Antibody variants against a Bacillus DUF3954 protein

The target was the DUF3954 domain-containing protein from Bacillus: MEVKERKTLVVGDKLMALHDEKLFDHVTKDKVYPVMKVTGTGFYIVNDNGVECFPIGVRFKIITE

The starting antibody Fv, numbered sequentially along each chain, was: VH: EVQLVQSGAEVKKPGESLKISCKGSGYTFTWYIIGWVRQMPGKGLEWMGDIDLDDSDTTYSEKFKVQVTISADKSISTAYLQWSSLKASDTAMYYCARGASTSPYQNDVLYDYWGQGTLVTVSS VL: DIVMTQTPLSLSVTPGQPASISCRSSQSLLEGEGESLLHWYLQKPGQSPQLLIYKVSNRFSGVPDRFSGSGSGTDFTLKISRVEAEDVGVYYCSQHYTDPPTFGQGTKVEIK

Predicted starting complex, target first:
Amino acid sequence: MEVKERKTLVVGDKLMALHDEKLFDHVTKDKVYPVMKVTGTGFYIVNDNGVECFPIGVRFKIITE
Amino acid sequence: EVQLVQSGAEVKKPGESLKISCKGSGYTFTWYIIGWVRQMPGKGLEWMGDIDLDDSDTTYSEKFKVQVTISADKSISTAYLQWSSLKASDTAMYYCARGASTSPYQNDVLYDYWGQGTLVTVSS
Amino acid sequence: DIVMTQTPLSLSVTPGQPASISCRSSQSLLEGEGESLLHWYLQKPGQSPQLLIYKVSNRFSGVPDRFSGSGSGTDFTLKISRVEAEDVGVYYCSQHYTDPPTFGQGTKVEIK
């Protein structure tokens, strides 16, 4: 069994959602979400409903400027 | 609309090869994984493995690792599950399911949409 | 591997009455200090599984509000406040937080 290596993120990194996610954790395509917390297996954001969550079902890319 | 359409039911004999398919539509195929799940008659769900369509990386259940091959053709948005030599004990329903890719800024996988299933019957 | 244990394995319910299904994981599914990564699927007779509830308590799109989930860590519960004929099928709890993904044995819900 192999656990895939995650890229390193830090609190404050800006992530842009690559697609809408209205079915799970309520993110909007092209909207930018700062990383609020990093855990050993992932990260948390504040979603469109103002809830800090561990988003699933959505792909992000990091915005570097 | 997200859809996963699997190939039709198969009736095979022990020792024959088989390749079944799962075609995705209504979404960006390469942003997701396709997992394969077996359900033997009257039994529960067993994960067999998955393929990450971003980088074609495959992960197998130890139980199925030597028995099946998982692959994909990204150009036609299709994932495959393949046996080189079927056994009677391979008689089951096989499902494909979509999950978000684990490449580089994804949290963990959740199967949100499932195919309709492919019934494989292997008998003498 | 994380073992998912459901109880009961079979449940016969009078229409309009509540149903409750328990799921226990052999290891904590709590991610950091916030969320437990436990999901529920329903497989109706003759159909493929469908996602019902994700991350313990969140209903997937189109899932009626009579379905609710609760729990944290290792102990989780799915409740149906008023069982309807369309709710019959096998309910599975599941995790795919850590490979390999694992499912509970399933709980068959029938109308009495």

No binder described here was made or assayed; all structures and binding effects were predicted.

In round 1, the binder bearing heavy-chain Gln106Tyr was predicted to underperform the starting design. The glutamine, in CDR-H3, had only grazed target Arg6 and Phe43, and the variant could not be placed reliably, leaving the loss unexplained.

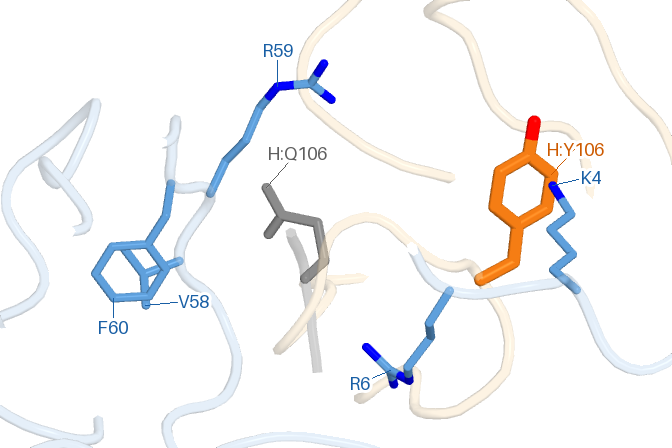
Heavy-chain Gln106Tyr near target Arg6, Val58 and Phe60, with the old side chain gray, the new one orange and the target blue. Here and below, any dashes link polar atoms that lie close in one sampled model; the discussion ignores those that don't recur across predictions.

For predicted binding, heavy-chain Gln106Val was detrimental in round 2. This variant also lacked a dependable pose. With both a larger and a smaller replacement disfavored, the position may have suited glutamine's flexible, polar side chain.

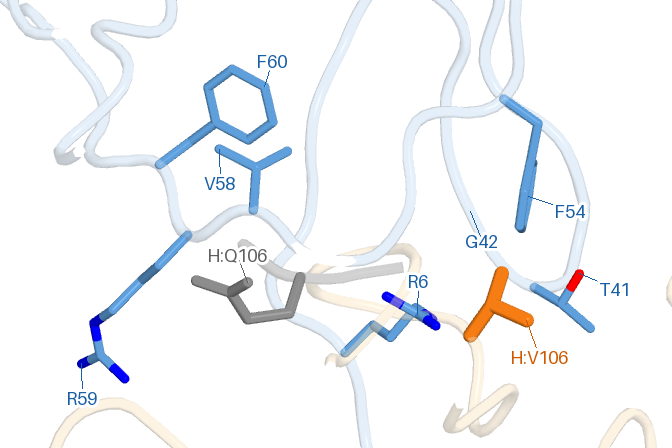
Heavy-chain Gln106Val near target Arg6, Thr41 and Phe54.

Round 3 gave reason to expect that heavy-chain Tyr32Phe, Pro104Leu and Tyr105Ser with light-chain Tyr54Phe weakened binding. Heavy-chain Pro104 had rested on target Lys7, and its neighbor Tyr105 on target Lys7, Leu9 and Phe60. Light-chain Tyr54 had hydrogen-bonded to the backbone of target Leu23 and Phe24. Lost CDR-H3 packing was a plausible cause, but the new pose was uncertain and no mutation was isolated.

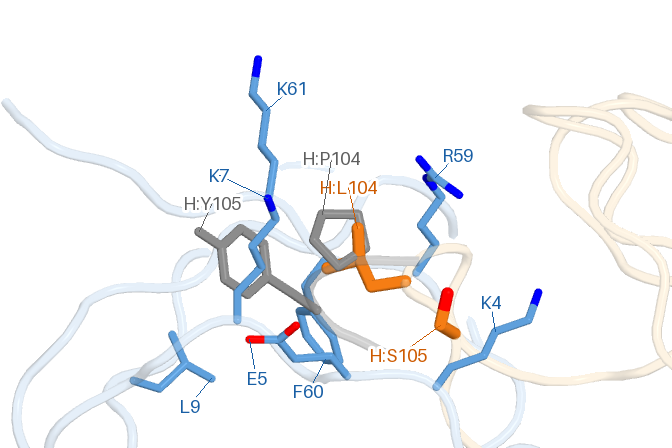
Heavy-chain Tyr105Ser and Pro104Leu near target Lys7, Leu9 and Phe60.

In round 4, heavy-chain Asp52Asn and Asp54Ser with light-chain Glu35Asp and Ser61Asp made a looser predicted binder. The heavy-chain aspartates had been peripheral, whereas light-chain Glu35 had hydrogen-bonded to the backbone of target Phe54, and light-chain Ser61 had lain against target Leu23. Shorter reach or a charge beside leucine may have hurt, though no reliable structure emerged.

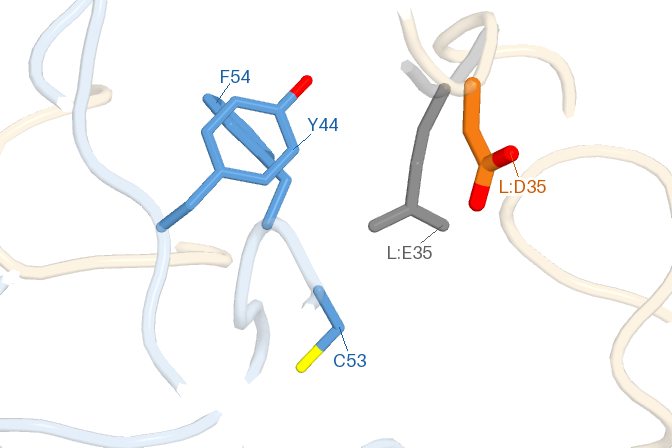
Light-chain Glu35Asp near target Tyr44 and Phe54.

When light-chain Asp99Phe was introduced in round 5, the computed verdict was improvement. The CDR-L3 aspartate had merely brushed target Met1, while phenylalanine packed against target Val3, suggesting that a nonpolar group suited this spot. The variant became the best design so far.

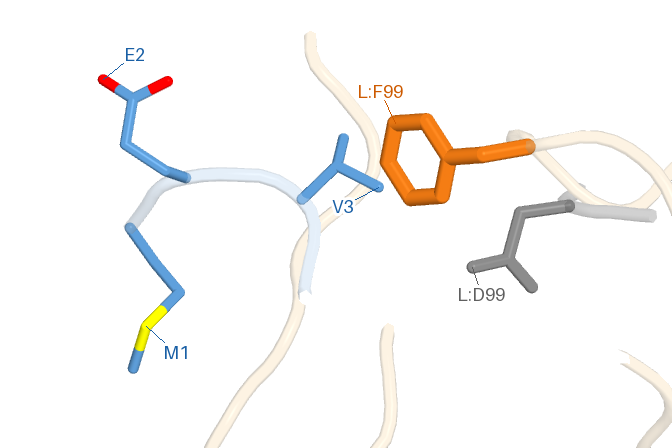
Light-chain Asp99Phe near target Met1, Glu2 and Val3.

In round 6, the binder bearing heavy-chain Asp55Glu was predicted to underperform the best design so far. This CDR-H2 aspartate had no persistent target contact, and the variant had no settled pose, so contacts offered no explanation.

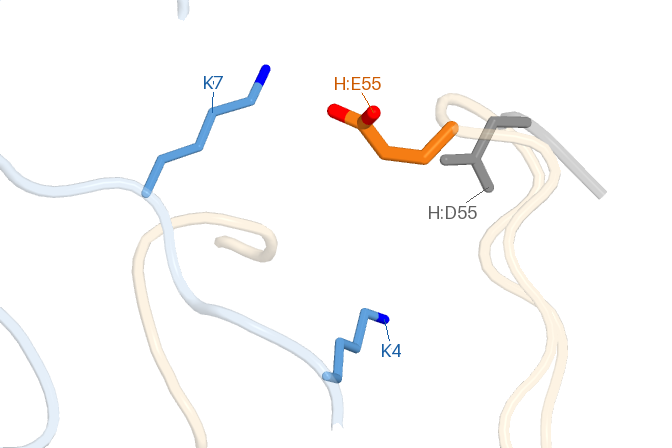
Heavy-chain Asp55Glu near target Lys4 and Lys7.

For modelled binding, heavy-chain Leu110Gln was highly detrimental in round 7. The CDR-H3 leucine had packed against target Phe24. The variant could not be positioned with confidence, but a polar amide was presumably a poor substitute beside that aromatic ring.

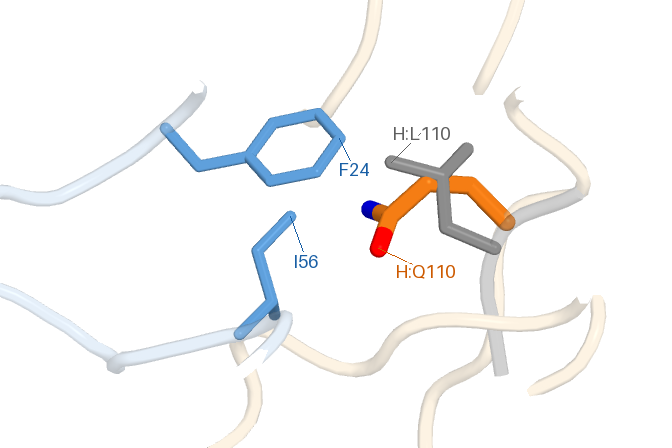
Heavy-chain Leu110Gln near target Phe24 and Ile56.

Round 8 gave reason to expect that heavy-chain Trp31Ser made binding much weaker. The CDR-H1 tryptophan had lain against target His19, with its backbone hydrogen-bonded to target Arg59. No trustworthy pose remained, perhaps because serine could not replace the broad indole surface.

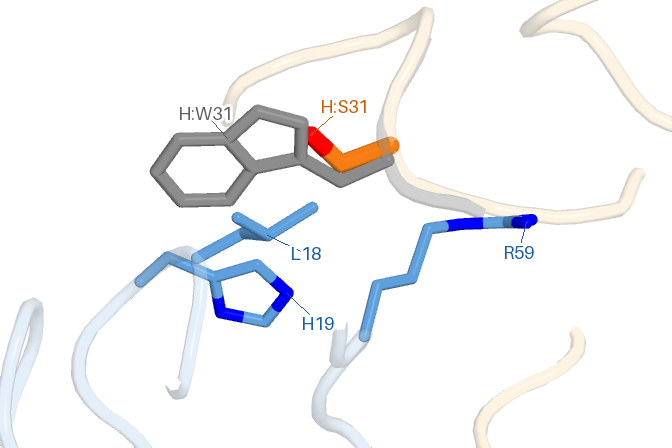
Heavy-chain Trp31Ser near target Leu18, His19 and Arg59.

In round 9, light-chain Tyr54Val made a far tighter predicted binder and was carried forward. At this framework position, valine kept tyrosine's packing against target Phe24 and Ile56. Elsewhere, the backbone of heavy-chain Ser103 gained a hydrogen bond to target Arg59, while light-chain Phe99 left target Val3. The smaller hydrophobic residue may have let the antibody settle differently, since local contacts alone did not explain the gain.

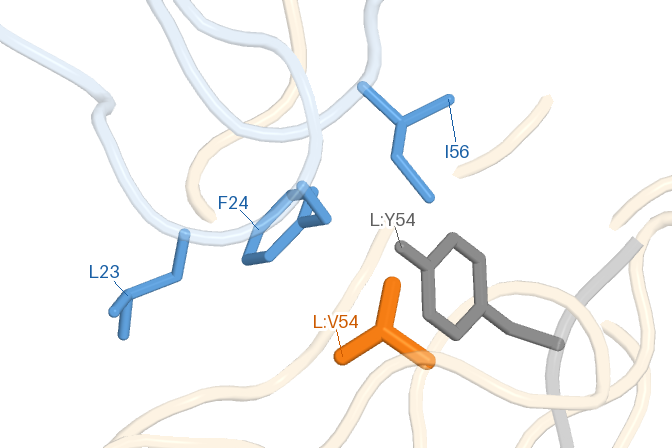
Light-chain Tyr54Val near target Leu23, Phe24 and Ile56.

When heavy-chain Tyr32Ser was introduced in round 10, the computed verdict was essentially no change, and it was not kept. The tyrosine had packed against and hydrogen-bonded to target His19; serine only skimmed target Arg59. Heavy-chain Trp31 shifted its packing from target His19 to Arg59, possibly compensating, and heavy-chain Asp57 lost its salt bridge to target Lys4.

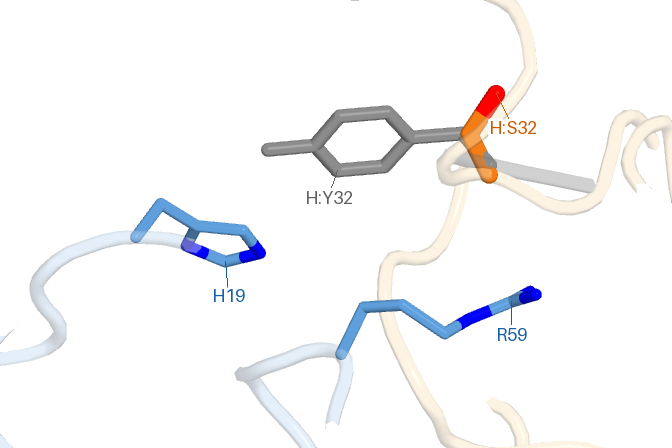
Heavy-chain Tyr32Ser near target His19 and Arg59.

In round 11, the binder bearing heavy-chain Gln106Glu was predicted to fall far below the best design so far. By then, the glutamine packed against target Phe43 and Phe54 and hydrogen-bonded to the backbone of target Phe43 and Pro55. Glutamate has a similar shape but is charged and cannot donate hydrogen bonds to backbone carbonyls, which may explain why no clear pose was found.

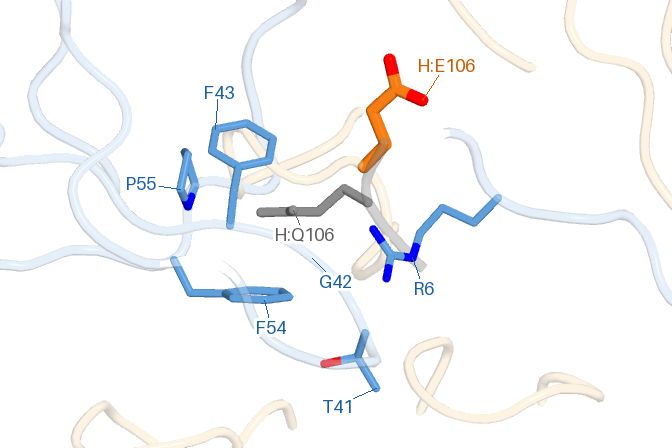
Heavy-chain Gln106Glu near target Phe43, Phe54 and Pro55.

For predicted binding, the round 12 combination of heavy-chain Trp31Asn, Asp54Gly, Gln106Val and Leu110Val was strongly detrimental. It removed the indole lying on target Leu18 and His19, an aspartate at the edge of target Arg59 and the amide bonded to the target backbone, and shortened the side chain against target Phe24 and Ile56. The complex was poorly defined, and these effects could not be separated.

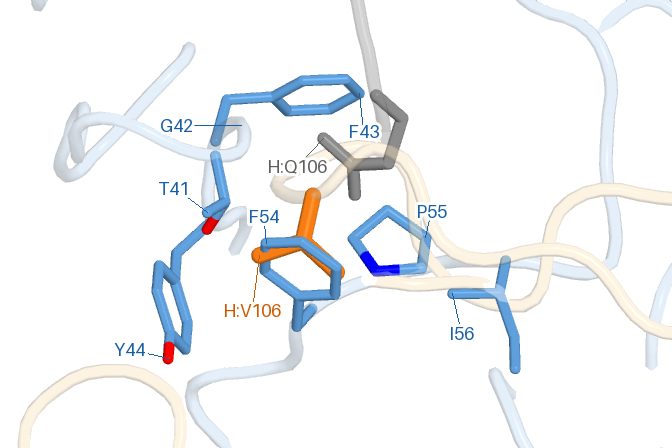
Heavy-chain Gln106Val near target Phe43, Phe54 and Pro55.

Round 13 gave reason to expect that heavy-chain Ser101Ala made binding neither stronger nor weaker. Both residues made only glancing contact with target Ile56 and Arg59, so the hydroxyl appeared dispensable. A hydrogen bond from the backbone of light-chain Glu31 to target Tyr44 disappeared without evident cost. Serine was retained.

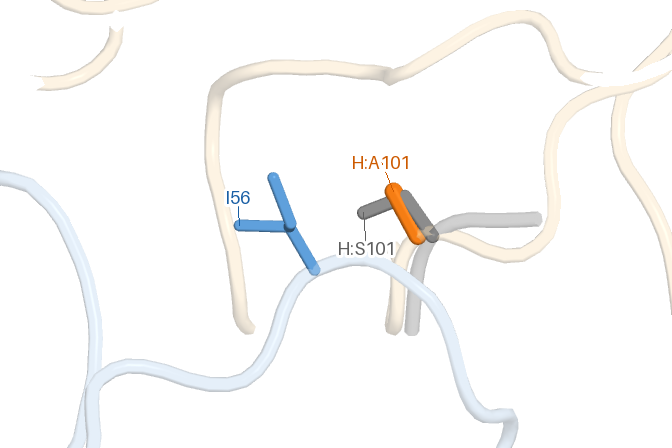
Heavy-chain Ser101Ala near target Ile56.

In round 14, heavy-chain Tyr105Glu made a much looser predicted binder. The tyrosine had nestled among target Lys7, Thr8, Leu9, Phe43 and Ile62. The variant's placement was uncertain, but this largely nonpolar site probably suited a ring better than a carboxylate, despite the nearby lysine.

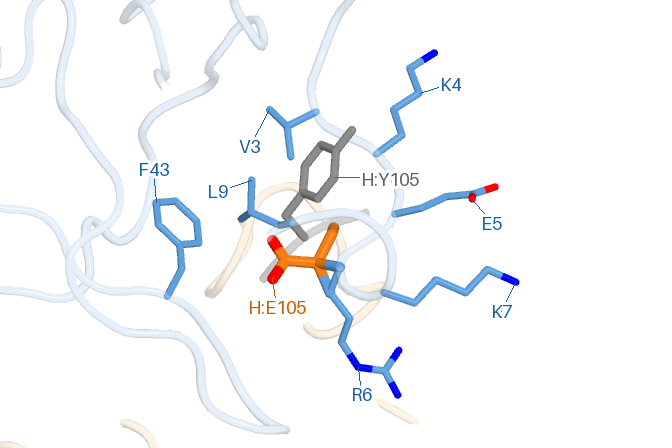
Heavy-chain Tyr105Glu near target Lys7, Leu9 and Phe43.

When heavy-chain Ser101Ala, Tyr105Phe and Gln106Asp and light-chain Glu31Pro were introduced in round 15, the computed verdict was severe impairment. The alanine stayed marginal, and the phenylalanine kept target Lys7, Leu9 and Phe43 but lost Thr8 and Ile62. The aspartate traded glutamine's packing and hydrogen bonds for a salt bridge to target Lys4, and the proline gave up hydrogen bonds to target Thr39, Thr41 and Tyr44. Heavy-chain Asp57, Pro104 and Asn107 also lost contacts, so no single cause stood out.

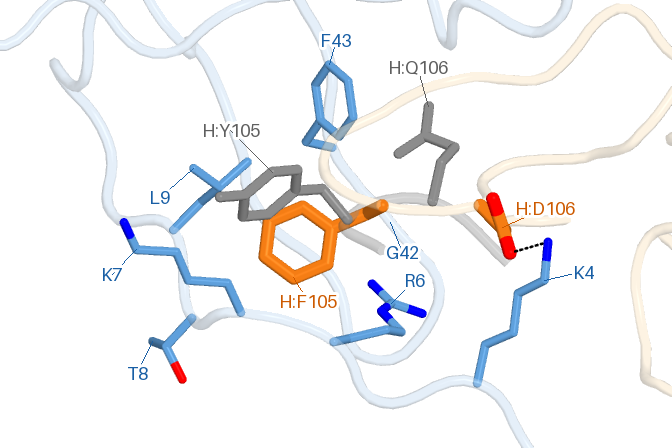
Heavy-chain Tyr105Phe and Gln106Asp near target Lys4, Leu9 and Phe43.

In round 16, the binder bearing heavy-chain Tyr32Phe, Thr102Asn and Ser103Phe and light-chain Lys55Ile was predicted to outperform the best design so far, and replaced it. Heavy-chain Phe32 stayed against target His19 without a hydrogen bond. Heavy-chain Asn102 kept threonine's packing against target Phe43 and added hydrogen bonds to the backbone of target Val58 and Phe60. Heavy-chain Phe103 lay along target Lys4, Glu5 and Arg6, whereas the serine had bonded to target Arg59. Light-chain Ile55 gave up a salt bridge to target Asp25 but packed against target Phe54 and Ile56. Together, these gains apparently outweighed the losses, which included heavy-chain Leu110 leaving target Phe24.

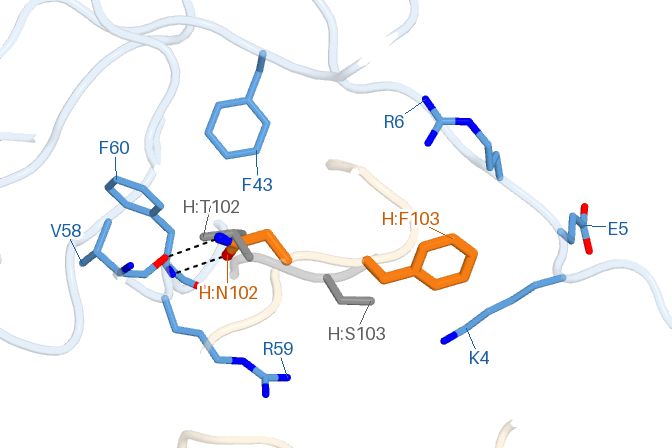
Heavy-chain Thr102Asn and Ser103Phe near target Lys4, Arg6, Val58 and Phe60.

For modelled binding, light-chain Arg59Trp was detrimental in round 17. The CDR-L2 arginine had scarcely reached target Leu23 and Phe24, and tryptophan only brushed the latter. Heavy-chain Asp57 even regained its salt bridge to target Lys4, so the contacts did not account for the decline.

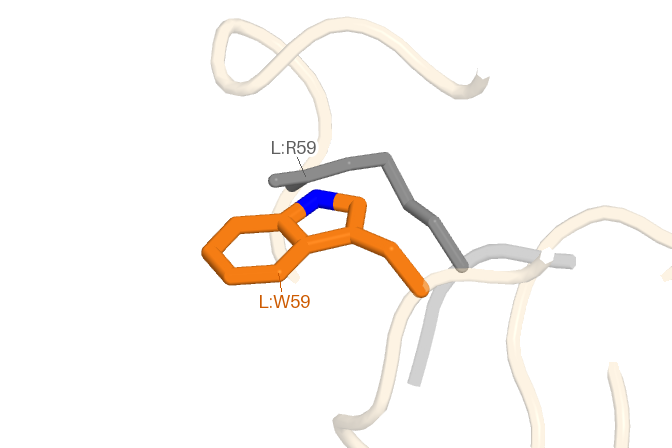
Light-chain Arg59Trp, with no target residue close enough to draw.

Round 18 gave reason to expect that heavy-chain Trp31Asp, Ser101Pro and Gln106Ser with light-chain Glu35Asp made binding far weaker. Heavy-chain Asp31 lacked tryptophan's packing against target Leu18, His19 and Lys29, and heavy-chain Ser106 lost glutamine's hold on target Gly42, Phe43, Phe54 and Pro55. Heavy-chain Pro101 rested on target Arg59 instead of hydrogen-bonding to it, while light-chain Asp35 kept hydrogen bonds to target Thr41 and Tyr44 but lost packing. The tryptophan and glutamine losses echoed earlier rounds, although neither was isolated here.

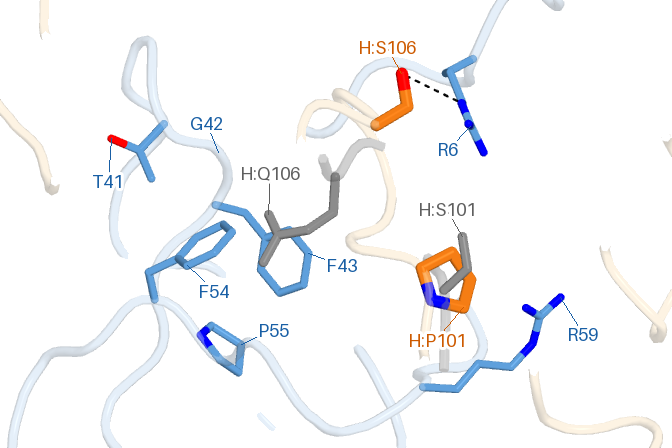
Heavy-chain Gln106Ser and Ser101Pro near target Phe43, Phe54 and Arg59.

The best design overall came from round 16 and was predicted to bind far better than the start, with a confidently modelled interface. It carried heavy-chain Tyr32Phe, Thr102Asn and Ser103Phe and light-chain Tyr54Val, Lys55Ile and Asp99Phe.

Its sequence was: VH: EVQLVQSGAEVKKPGESLKISCKGSGYTFTWFIIGWVRQMPGKGLEWMGDIDLDDSDTTYSEKFKVQVTISADKSISTAYLQWSSLKASDTAMYYCARGASNFPYQNDVLYDYWGQGTLVTVSS VL: DIVMTQTPLSLSVTPGQPASISCRSSQSLLEGEGESLLHWYLQKPGQSPQLLIVIVSNRFSGVPDRFSGSGSGTDFTLKISRVEAEDVGVYYCSQHYTFPPTFGQGTKVEIK

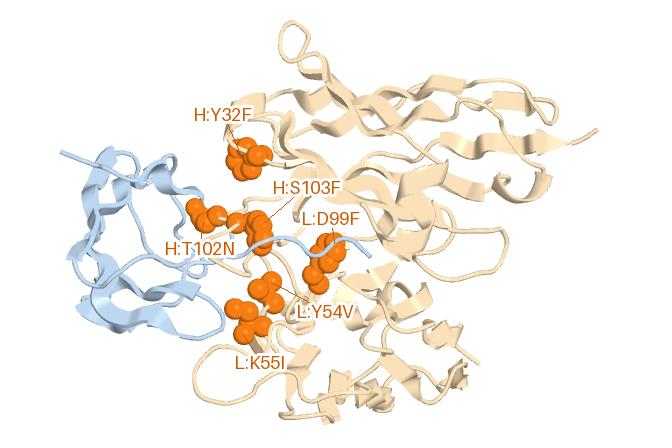
The final complex, with the target pale blue, the binder pale orange and side chains that differ from the start as orange spheres.

The predictions favored an interface centered on heavy-chain CDR-H3: an aromatic ring at 105 against target Leu9, Phe43 and Ile62, glutamine at 106 to reach the target backbone, and leucine at 110 beside target Ile56. They also favored heavy-chain Trp31 over target Leu18 and His19, compact, hydrophobic light-chain Val54 against target Phe24 and Ile56, and light-chain Phe99, although its contact did not persist. Heavy-chain Asn102 and Phe103 and light-chain Ile55 were supported only as part of a group, while heavy-chain positions 32 and 101 tolerated some change. The predictions argued against making the hydrophobic anchors polar or charged, replacing heavy-chain Gln106, and assuming that a residue with little target contact was free to vary.